Designing an antibody Fv against archaeal ribosomal protein eS24

A phenylalanine, set in a loop between a proline and another phenylalanine, is the landmark of this site on eS24, a protein of the archaeal small ribosomal subunit. All the structures and binding effects here are computed, and none is measured.

The target: MMEVKLVSRSKNPFFNREEVEFVVEHEGEGTPNRVEVRRKLAALLNVSLDQVFIRKIETEYGVGQSKGVARVYSSKDVALQIEPDYLINRNLGDESKGAA

The starting Fv: VH: QVQLVQSGAEVKKPGASVKVSCKASGYTFTDYIINWVRQATGQGLEWMGGMDPGSGYTGYAQKFQGRVTMTTNTAISTAYMELSSLRSEDTAVYYCVRGHKATSNQPIKFALDPWGQGTLVTVSS VL: QSVLTQPPSASGTPGQRVTISCSGSSSLLRRRPVSWYQQLPGTAPKLLIYSNNKRPSGVPDRFSGSKSGTSASLAIGGLQSEDEADYYCAALKSSDEYSIVFGGGTRLTVL

Predicted complex (target, then binder):
């Protein structure tokens, strides 16, 4: 049904993170569920969910495909030091209350 | 002792390039970032960019994108900053300074230390 | 026009306590560490404070740092004539790429 594919990965050694480009294939459906995309990325990259921060997902209307960019940190603590509050809230706020 | 020693003062004409060297000692060169910061007479500090000698990765300030190149020779623990298409407003003291990069499971230690002694670059016709 | 704002000057008499502020946006200062630098006339800058409030070895304990919200502060207690210098704050500027920004600097005069 929904599939996530990695397009590219590159390291940023300054922040000890990976810059990841990905595609979501969701044939004829609406905007992909961000929580589910983030979980699939974590699985593909073999990292914990709290290490993955989706920056952007852009859906191509009528094509069933979305393109996105994510940042994958070595730890949550580094991510929280670097990422702006709105991206922290978007990625962690709703579904991470019990992760602490 | 951790030390950065820079090359000597330079006088250049507009349109030329300058390459400043920075030799590091007393620490593992590839474990840290080298930053370049300049200061025009009577002015503040301006970050130009930084480089990770371990990977060759660079980050340049937008203002200098396209004019600055930062490189290293890890065999002699030396960093270089080359600035091209020089203008009179590029007259400044240029510093190299060691910085930290993120490590696993630890927040970034944000410290610029030590600083090189500075290299005066004068651009005049 | 720096994204970190410092007063251009400060002054005090020997023995007093002086503070120097450094203000920035929430994205710059809320979570990111601030460092402070002293530049004596004619010399390279020297690290005074890192990670908001930590002193490197060799920096007197009369220098202290703090950060609250979008503002960081350097305090100098027991002011001495050799403290007459320019003081700069710095922070990581962006989440997109490695980038550092300095405050505009504060010239401290010891009267």
């Amino acid at each position: 049904m929904m599939e996530v594919k990695l397009v590219s990965r590159s390291k940023n050694p300054f922040f000890n993170r990976e810059e990841v480009e990905f595609v979501v294939e969701h044939e004829g459906e609406g905007t992909p569920n961000r929580v589910e995309v983030r979980r699939k990325l974590a699985a593909l990259l073999n990292v914990s969910l709290d290490q993955v921060f989706i920056r952007k997902i852009e859906t191509e209307y009528g094509v069933g495909q979305s393109k996105g960019v994510a940042r994958v940190y070595s730890s949550k603590d580094v991510a929280l030091q670097i990422e702006p509050d709105y991206l922290i809230n978007r990625n962690l706020g709703d579904e991470s209350k019990g992760a602490a | 002792q951790v030390q950065l020693v820079q090359s000597g003062a330079e006088v250049k004409k507009p349109g030329a390039s300058v390459k400043v060297s920075c030799k590091a000692s007393g620490y593992t060169f590839t474990d840290y970032i080298i930053n370049w910061v300049r200061q025009a007479t009577g002015q503040g500090l301006e970050w130009m960019g930084g480089m990770d000698p371990g990977s060759g990765y660079t980050g340049y300030a937008q203002k200098f994108q396209g004019r600055v190149t930062m490189t290293t020779n890890t065999a002699i623990s030396t960093a270089y900053m080359e600035l091209s298409s020089l203008r009179s407003e590029d007259t400044a003291v240029y510093y190299c300074v060691r910085g930290h990069k993120a490590t696993s499971n630890q927040p970034i230690k944000f410290a610029l230390d030590p600083w090189g002694q500075g290299t005066l670059v004068t651009v005049s016709s | 026009q720096s994204v970190l704002t410092q007063p251009p000057s400060a002054s005090g008499t020997p023995g007093q306590r002086v503070t120097i502020s450094c203000s920035g946006s929430s994205s710059l200062l809320r979570r990111r560490p601030v460092s402070w630098y002293q530049q004596l006339p004619g010399t390279a800058p020297k690290l005074l404070i890192y990670s908001n409030n930590k002193r490197p070895s060799g920096v007197p304990d009369r220098f202290s740092g703090s950060k609250s919200g979008t503002s960081a502060s350097l305090a100098i207690g027991g002011l001495q004539s050799e403290d007459e210098a320019d003081y700069y704050c710095a922070a990581l500027k962006s989440s997109d790429e490695y980038s550092i920004v300095f405050g505009g600097g504060t010239r401290l005069t010891v009267l």

Numbering runs sequentially along each chain. H: and L: mark the binder's heavy and light chains, and target residues have no prefix. At the start, that phenylalanine, F14, lies against H:I33, H:Y57, H:K101 and L:Y98. Salt bridges join L:R30 and L:R31 to D85, and L:D96 to R55 and R71.

1. The binder with H:A102L, L:L92V, L:S95T and L:E97I is predicted to bind less avidly than the starting design. In CDR-H3, leucine reaches I82 but gives up alanine's backbone hydrogen bond to F14. In CDR-L3, threonine keeps the backbone bond to R17 and loses that to R71. The added nonpolar contact may not repay those bonds, though no single edit can be blamed.

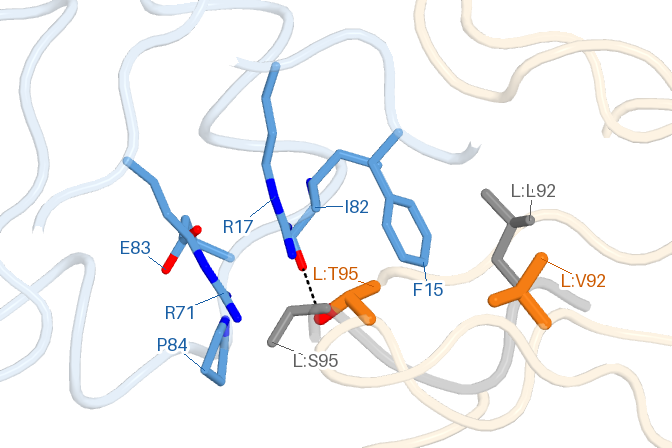
L:S95T and L:L92V near F15, R17, R71 and I82, with old side chains gray, new ones orange and target residues blue. The close-ups each come from a single predicted structure, whose polar contacts are dashed; the text goes by what most predictions agree on, which may be fewer bonds.

2. The predicted affinity of the H:Q106G variant comes out ahead of the starting design's. Glutamine only grazes S75 and V78, whereas glycine's backbone hydrogen-bonds to S75. H:A102 now meets V78, and H:P107 settles against D77 and Q81, although H:I108 and L:P33 ease off Q81. Removing the side chain probably lets CDR-H3 fit closer to this helix. The edit is carried forward.

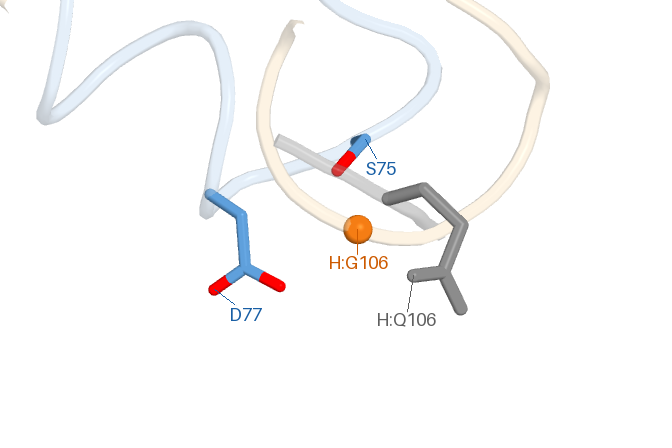
H:Q106G beside S75 and D77.

3. Here H:I33L, H:G106A, L:R31Y and L:Y98K sharply lower predicted binding. Tyrosine in CDR-L1 replaces neither arginine's salt bridge to D85 nor its packing along L80, Q81 and I88. Lysine removes an aromatic partner from F14, and H:A106 loses the bond to S75. H:L33 still touches F14, so the other edits are the likelier culprits.

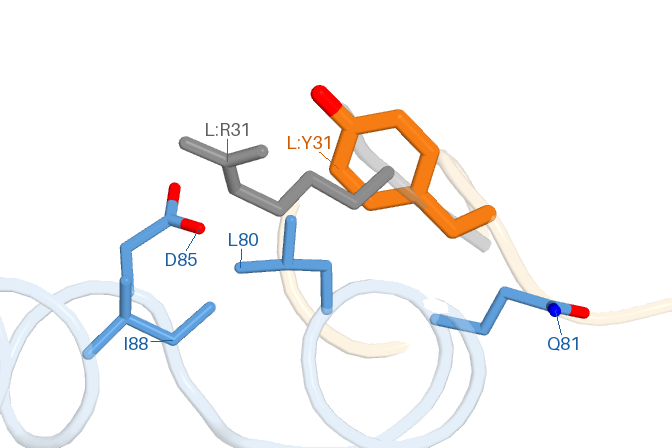
L:R31Y with L80, Q81, D85 and I88.

4. Judged against the best design so far, the modelled hold of the variant with H:S104Y, L:R32G, L:P33R and L:E97Y is far looser. H:Y104 gains contact with S74 and a backbone bond to S75, but H:G106 loses its own bond there. Glycine also removes L:R32's hydrogen bond to the I82 backbone, and the new arginine next door merely brushes Q81.

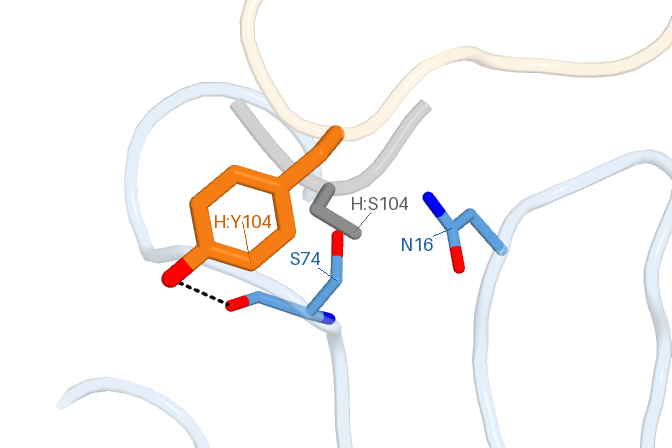
H:S104Y near N16 and S74.

5. The binder with H:T58S, H:S104N, L:D96E and L:E97Q is expected to bind about as avidly as the best design so far. Glutamate preserves the salt bridges to R55 and R71 and the backbone bond to R17, suggesting that this basic patch accepts either acid. H:N104 adds a hydrogen bond to N16, but the set brings no net gain and is not kept.

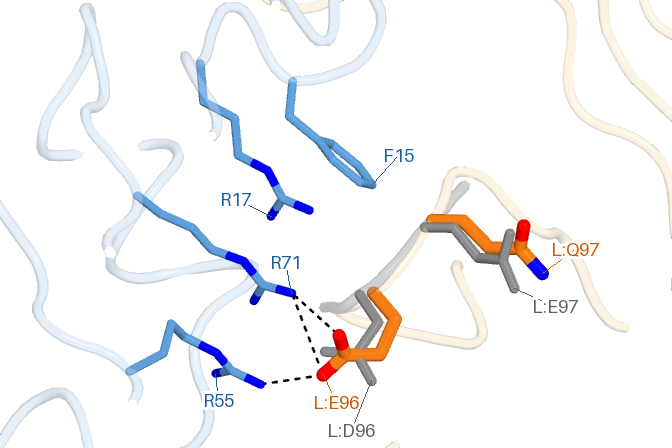
L:D96E and L:E97Q with F15, R17, R55 and R71.

6. With H:I33M, H:S104Y, L:R30F and L:E97D, computed affinity comes out far behind the best design so far. Methionine loses isoleucine's contact with F14, and uncharged phenylalanine forfeits the salt bridge to D85. H:Y104 bonds to S74 through its backbone, while H:G106 lets go of S75. Both designs with this tyrosine fare badly, but each also disturbs a CDR-L1 arginine.

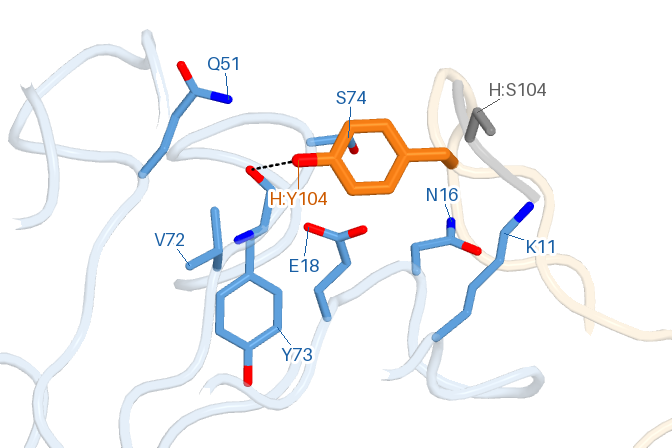
H:S104Y near N16, Y73 and S74, with the old binder laid onto the new pose.

7. Together, H:P107N, L:R31T, L:R32I and L:P33N greatly lower modelled binding. CDR-L1 loses L:R31's salt bridge and packing, along with L:R32's bond to I82. In CDR-H3, asparagine only skims Q81, where proline rests against both D77 and Q81. Both chains thus release the helical side of the site, which plausibly explains the size of the drop.

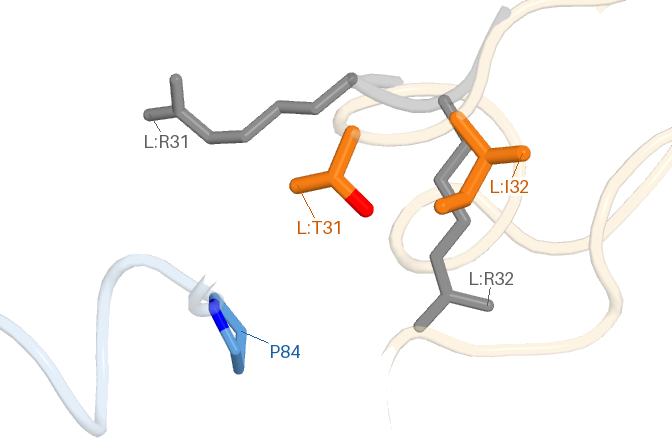
L:R31T and L:R32I near P84, with the old binder superposed on the new pose.

8. The H:D52Y variant's predicted hold is neither firmer nor looser than that of the best design so far. Either side chain in CDR-H2 leans on P13. H:H100 gains hydrogen bonds to the P13 and F14 backbone, while H:K101 and H:A102 give up contacts with F14. It looks like an even trade, and the edit is not kept.

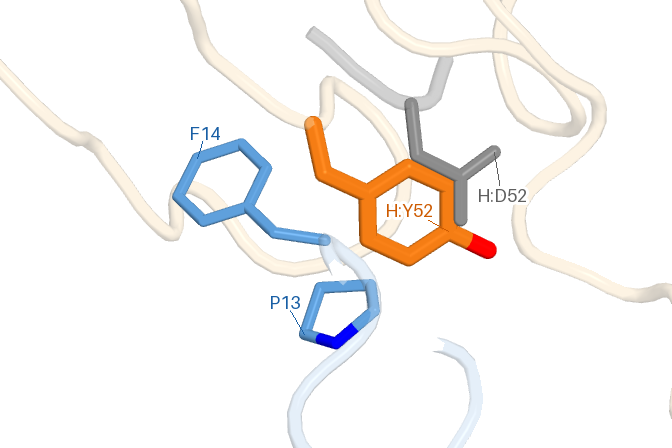
H:D52Y beside P13 and F14.

9. The binder with H:D52Y, H:Y57E, H:N105S and H:P107L is predicted to bind more avidly than the best design so far. Leucine keeps proline's contacts and adds nonpolar V78. H:S105 makes a backbone bond to S74, where asparagine has no stable partner, and H:E57 retains P13 and F14 but leaves N12. The H:H100 bonds return. Since H:D52Y alone is neutral, the gain presumably needs at least one of the other edits. All four are carried forward.

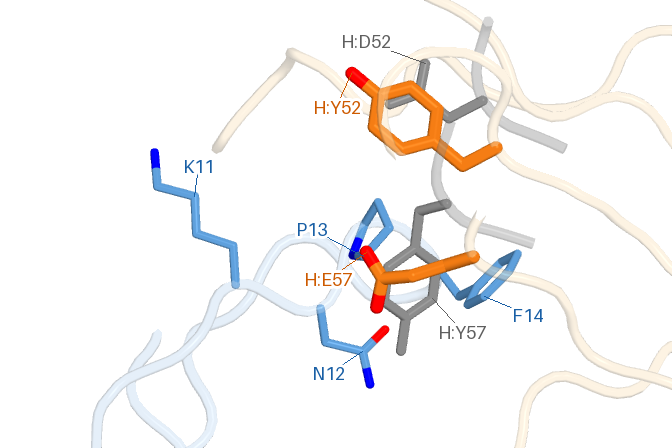
H:Y57E and H:D52Y with K11, N12, P13 and F14.

10. Set against this new best, the H:S55E variant's computed affinity comes out behind. Glutamate presses on P13, which serine hardly reaches, and H:Y52 gains contact with F14. However, H:H100 loses its backbone partners and its packing against F14. The longer side chain may shift the target loop away from the histidine.

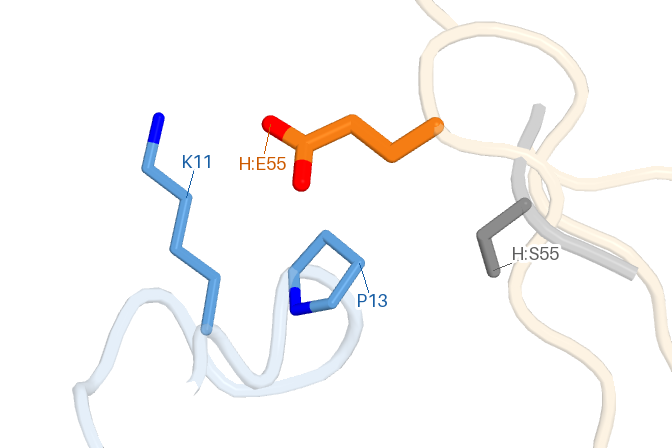
H:S55E near K11 and P13.

11. Here H:A102G, H:G106V, L:S95Q and L:D96Q lower predicted binding. Neutral L:Q96 offers only a hydrogen bond to R55 in place of salt bridges to R55 and R71. H:G102 largely withdraws from P13, H:V106 bonds to S75 instead of glycine's current partner, N16, and L:Q95 adds contact with P84. The lost charge is a plausible cause, though it is not tested alone.

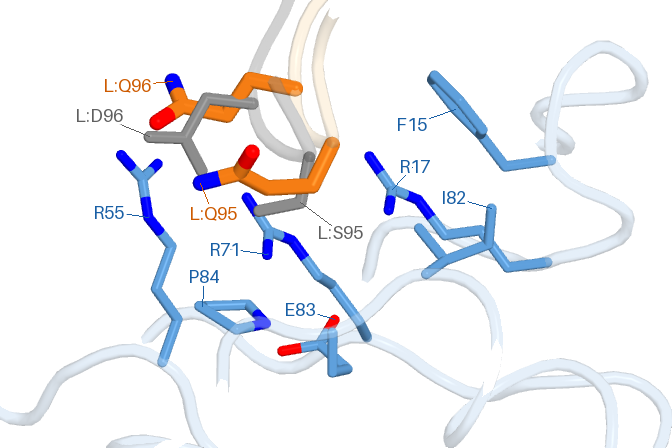
L:S95Q and L:D96Q with R17, R55, R71, I82 and P84.

12. The L:E97Q variant's modelled hold is looser than that of the best design so far. Both side chains merely graze F15, so local contacts do not explain it. Farther away, H:H100 releases P13 and F14, while H:K101 and H:A102 return to F14. The same edit belongs to the neutral set in design 5, so its cost may depend on context.

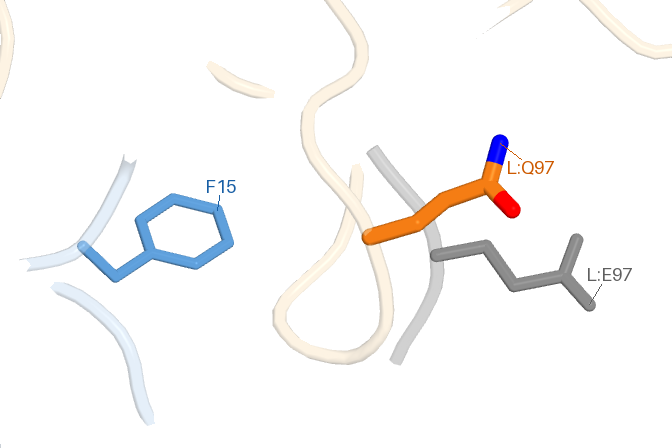
L:E97Q beside F15.

13. The binder with H:E57D is expected to bind about as avidly as the best design so far. The shorter acid keeps the same charge and still lies against P13 and F14, so glutamate's extra reach seems unnecessary. H:E57 stays.

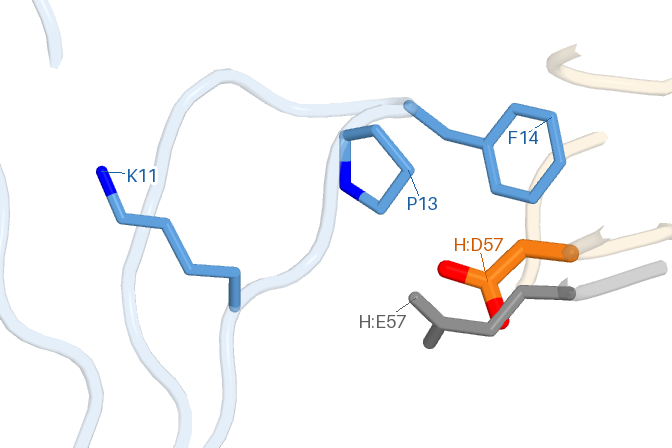
H:E57D with K11, P13 and F14.

14. The predicted affinity of the H:T58S variant comes out even with the best design so far. Both residues sit at the fringe of F14, where threonine's methyl group apparently contributes little. This agrees with design 5, and H:T58 stays.

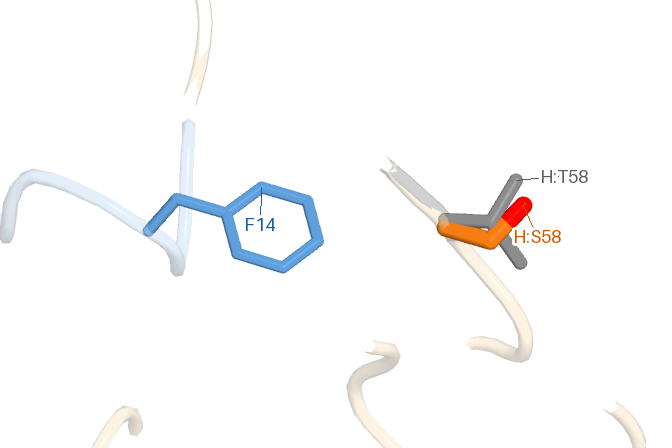
H:T58S near F14.

15. Here L:R31N lowers computed binding. Asparagine still hydrogen-bonds to D85, but lacks the charge for a salt bridge and the length to lie along L80 and I88. CDR-H3 also loses bonds to P13, N16 and S74. This single edit supports what designs 3 and 7 only suggest: arginine suits this position, probably through both charge and reach.

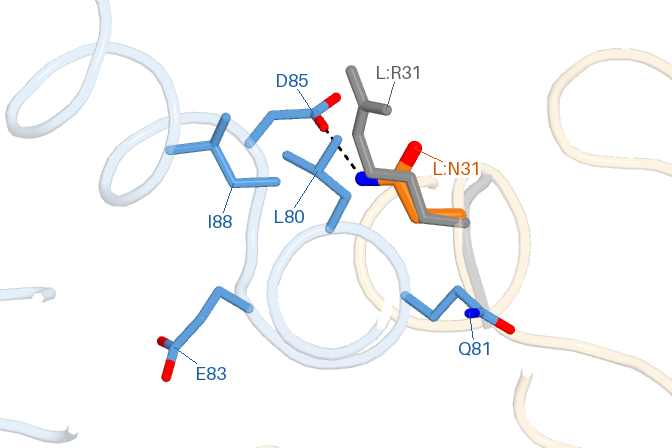
L:R31N with L80, Q81, D85 and I88.

The overall best is design 9, which carries H:D52Y, H:Y57E, H:N105S, H:Q106G and H:P107L. It is predicted to bind far better than the start, with a confidently modelled interface.

Its sequence: VH: QVQLVQSGAEVKKPGASVKVSCKASGYTFTDYIINWVRQATGQGLEWMGGMYPGSGETGYAQKFQGRVTMTTNTAISTAYMELSSLRSEDTAVYYCVRGHKATSSGLIKFALDPWGQGTLVTVSS VL: QSVLTQPPSASGTPGQRVTISCSGSSSLLRRRPVSWYQQLPGTAPKLLIYSNNKRPSGVPDRFSGSKSGTSASLAIGGLQSEDEADYYCAALKSSDEYSIVFGGGTRLTVL

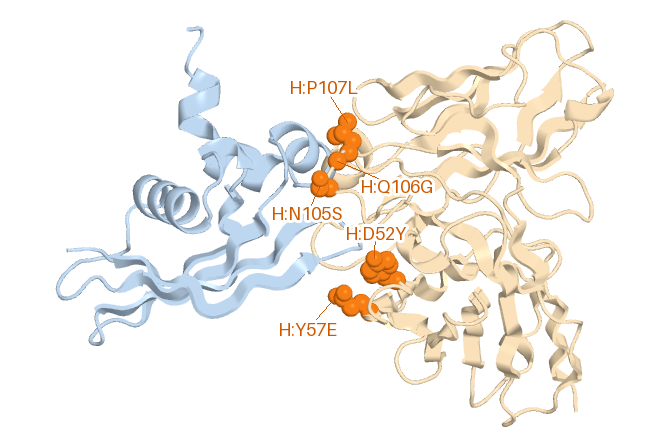
The whole final complex, with the target pale blue, the binder pale orange and side chains that differ from the start as orange spheres.

Around P13 and F14, the predictions favor nonpolar and aromatic cover from H:I33 and L:Y98, with H:H100 bonding to the target backbone. Along the helix from D77 to I82, they favor a flexible glycine at H:106, followed in the best design by hydrophobic H:L107 and H:I108. In the light chain, they favor complementary charge: arginines at L:30 and L:31 facing D85, another at L:32 for the I82 backbone, and either acid at L:96 facing R55 and R71. Of these charged positions, only L:31 is tested alone.

H:52, H:57 and H:58 tolerate the replacements tried. The predictions argue against stripping the CDR-L1 arginines, neutralizing L:96 or L:97 in the best design, or placing glutamate at H:55. An added side-chain contact is generally a poor exchange in these models when it costs CDR-H3 its hydrogen bonds to the target loop.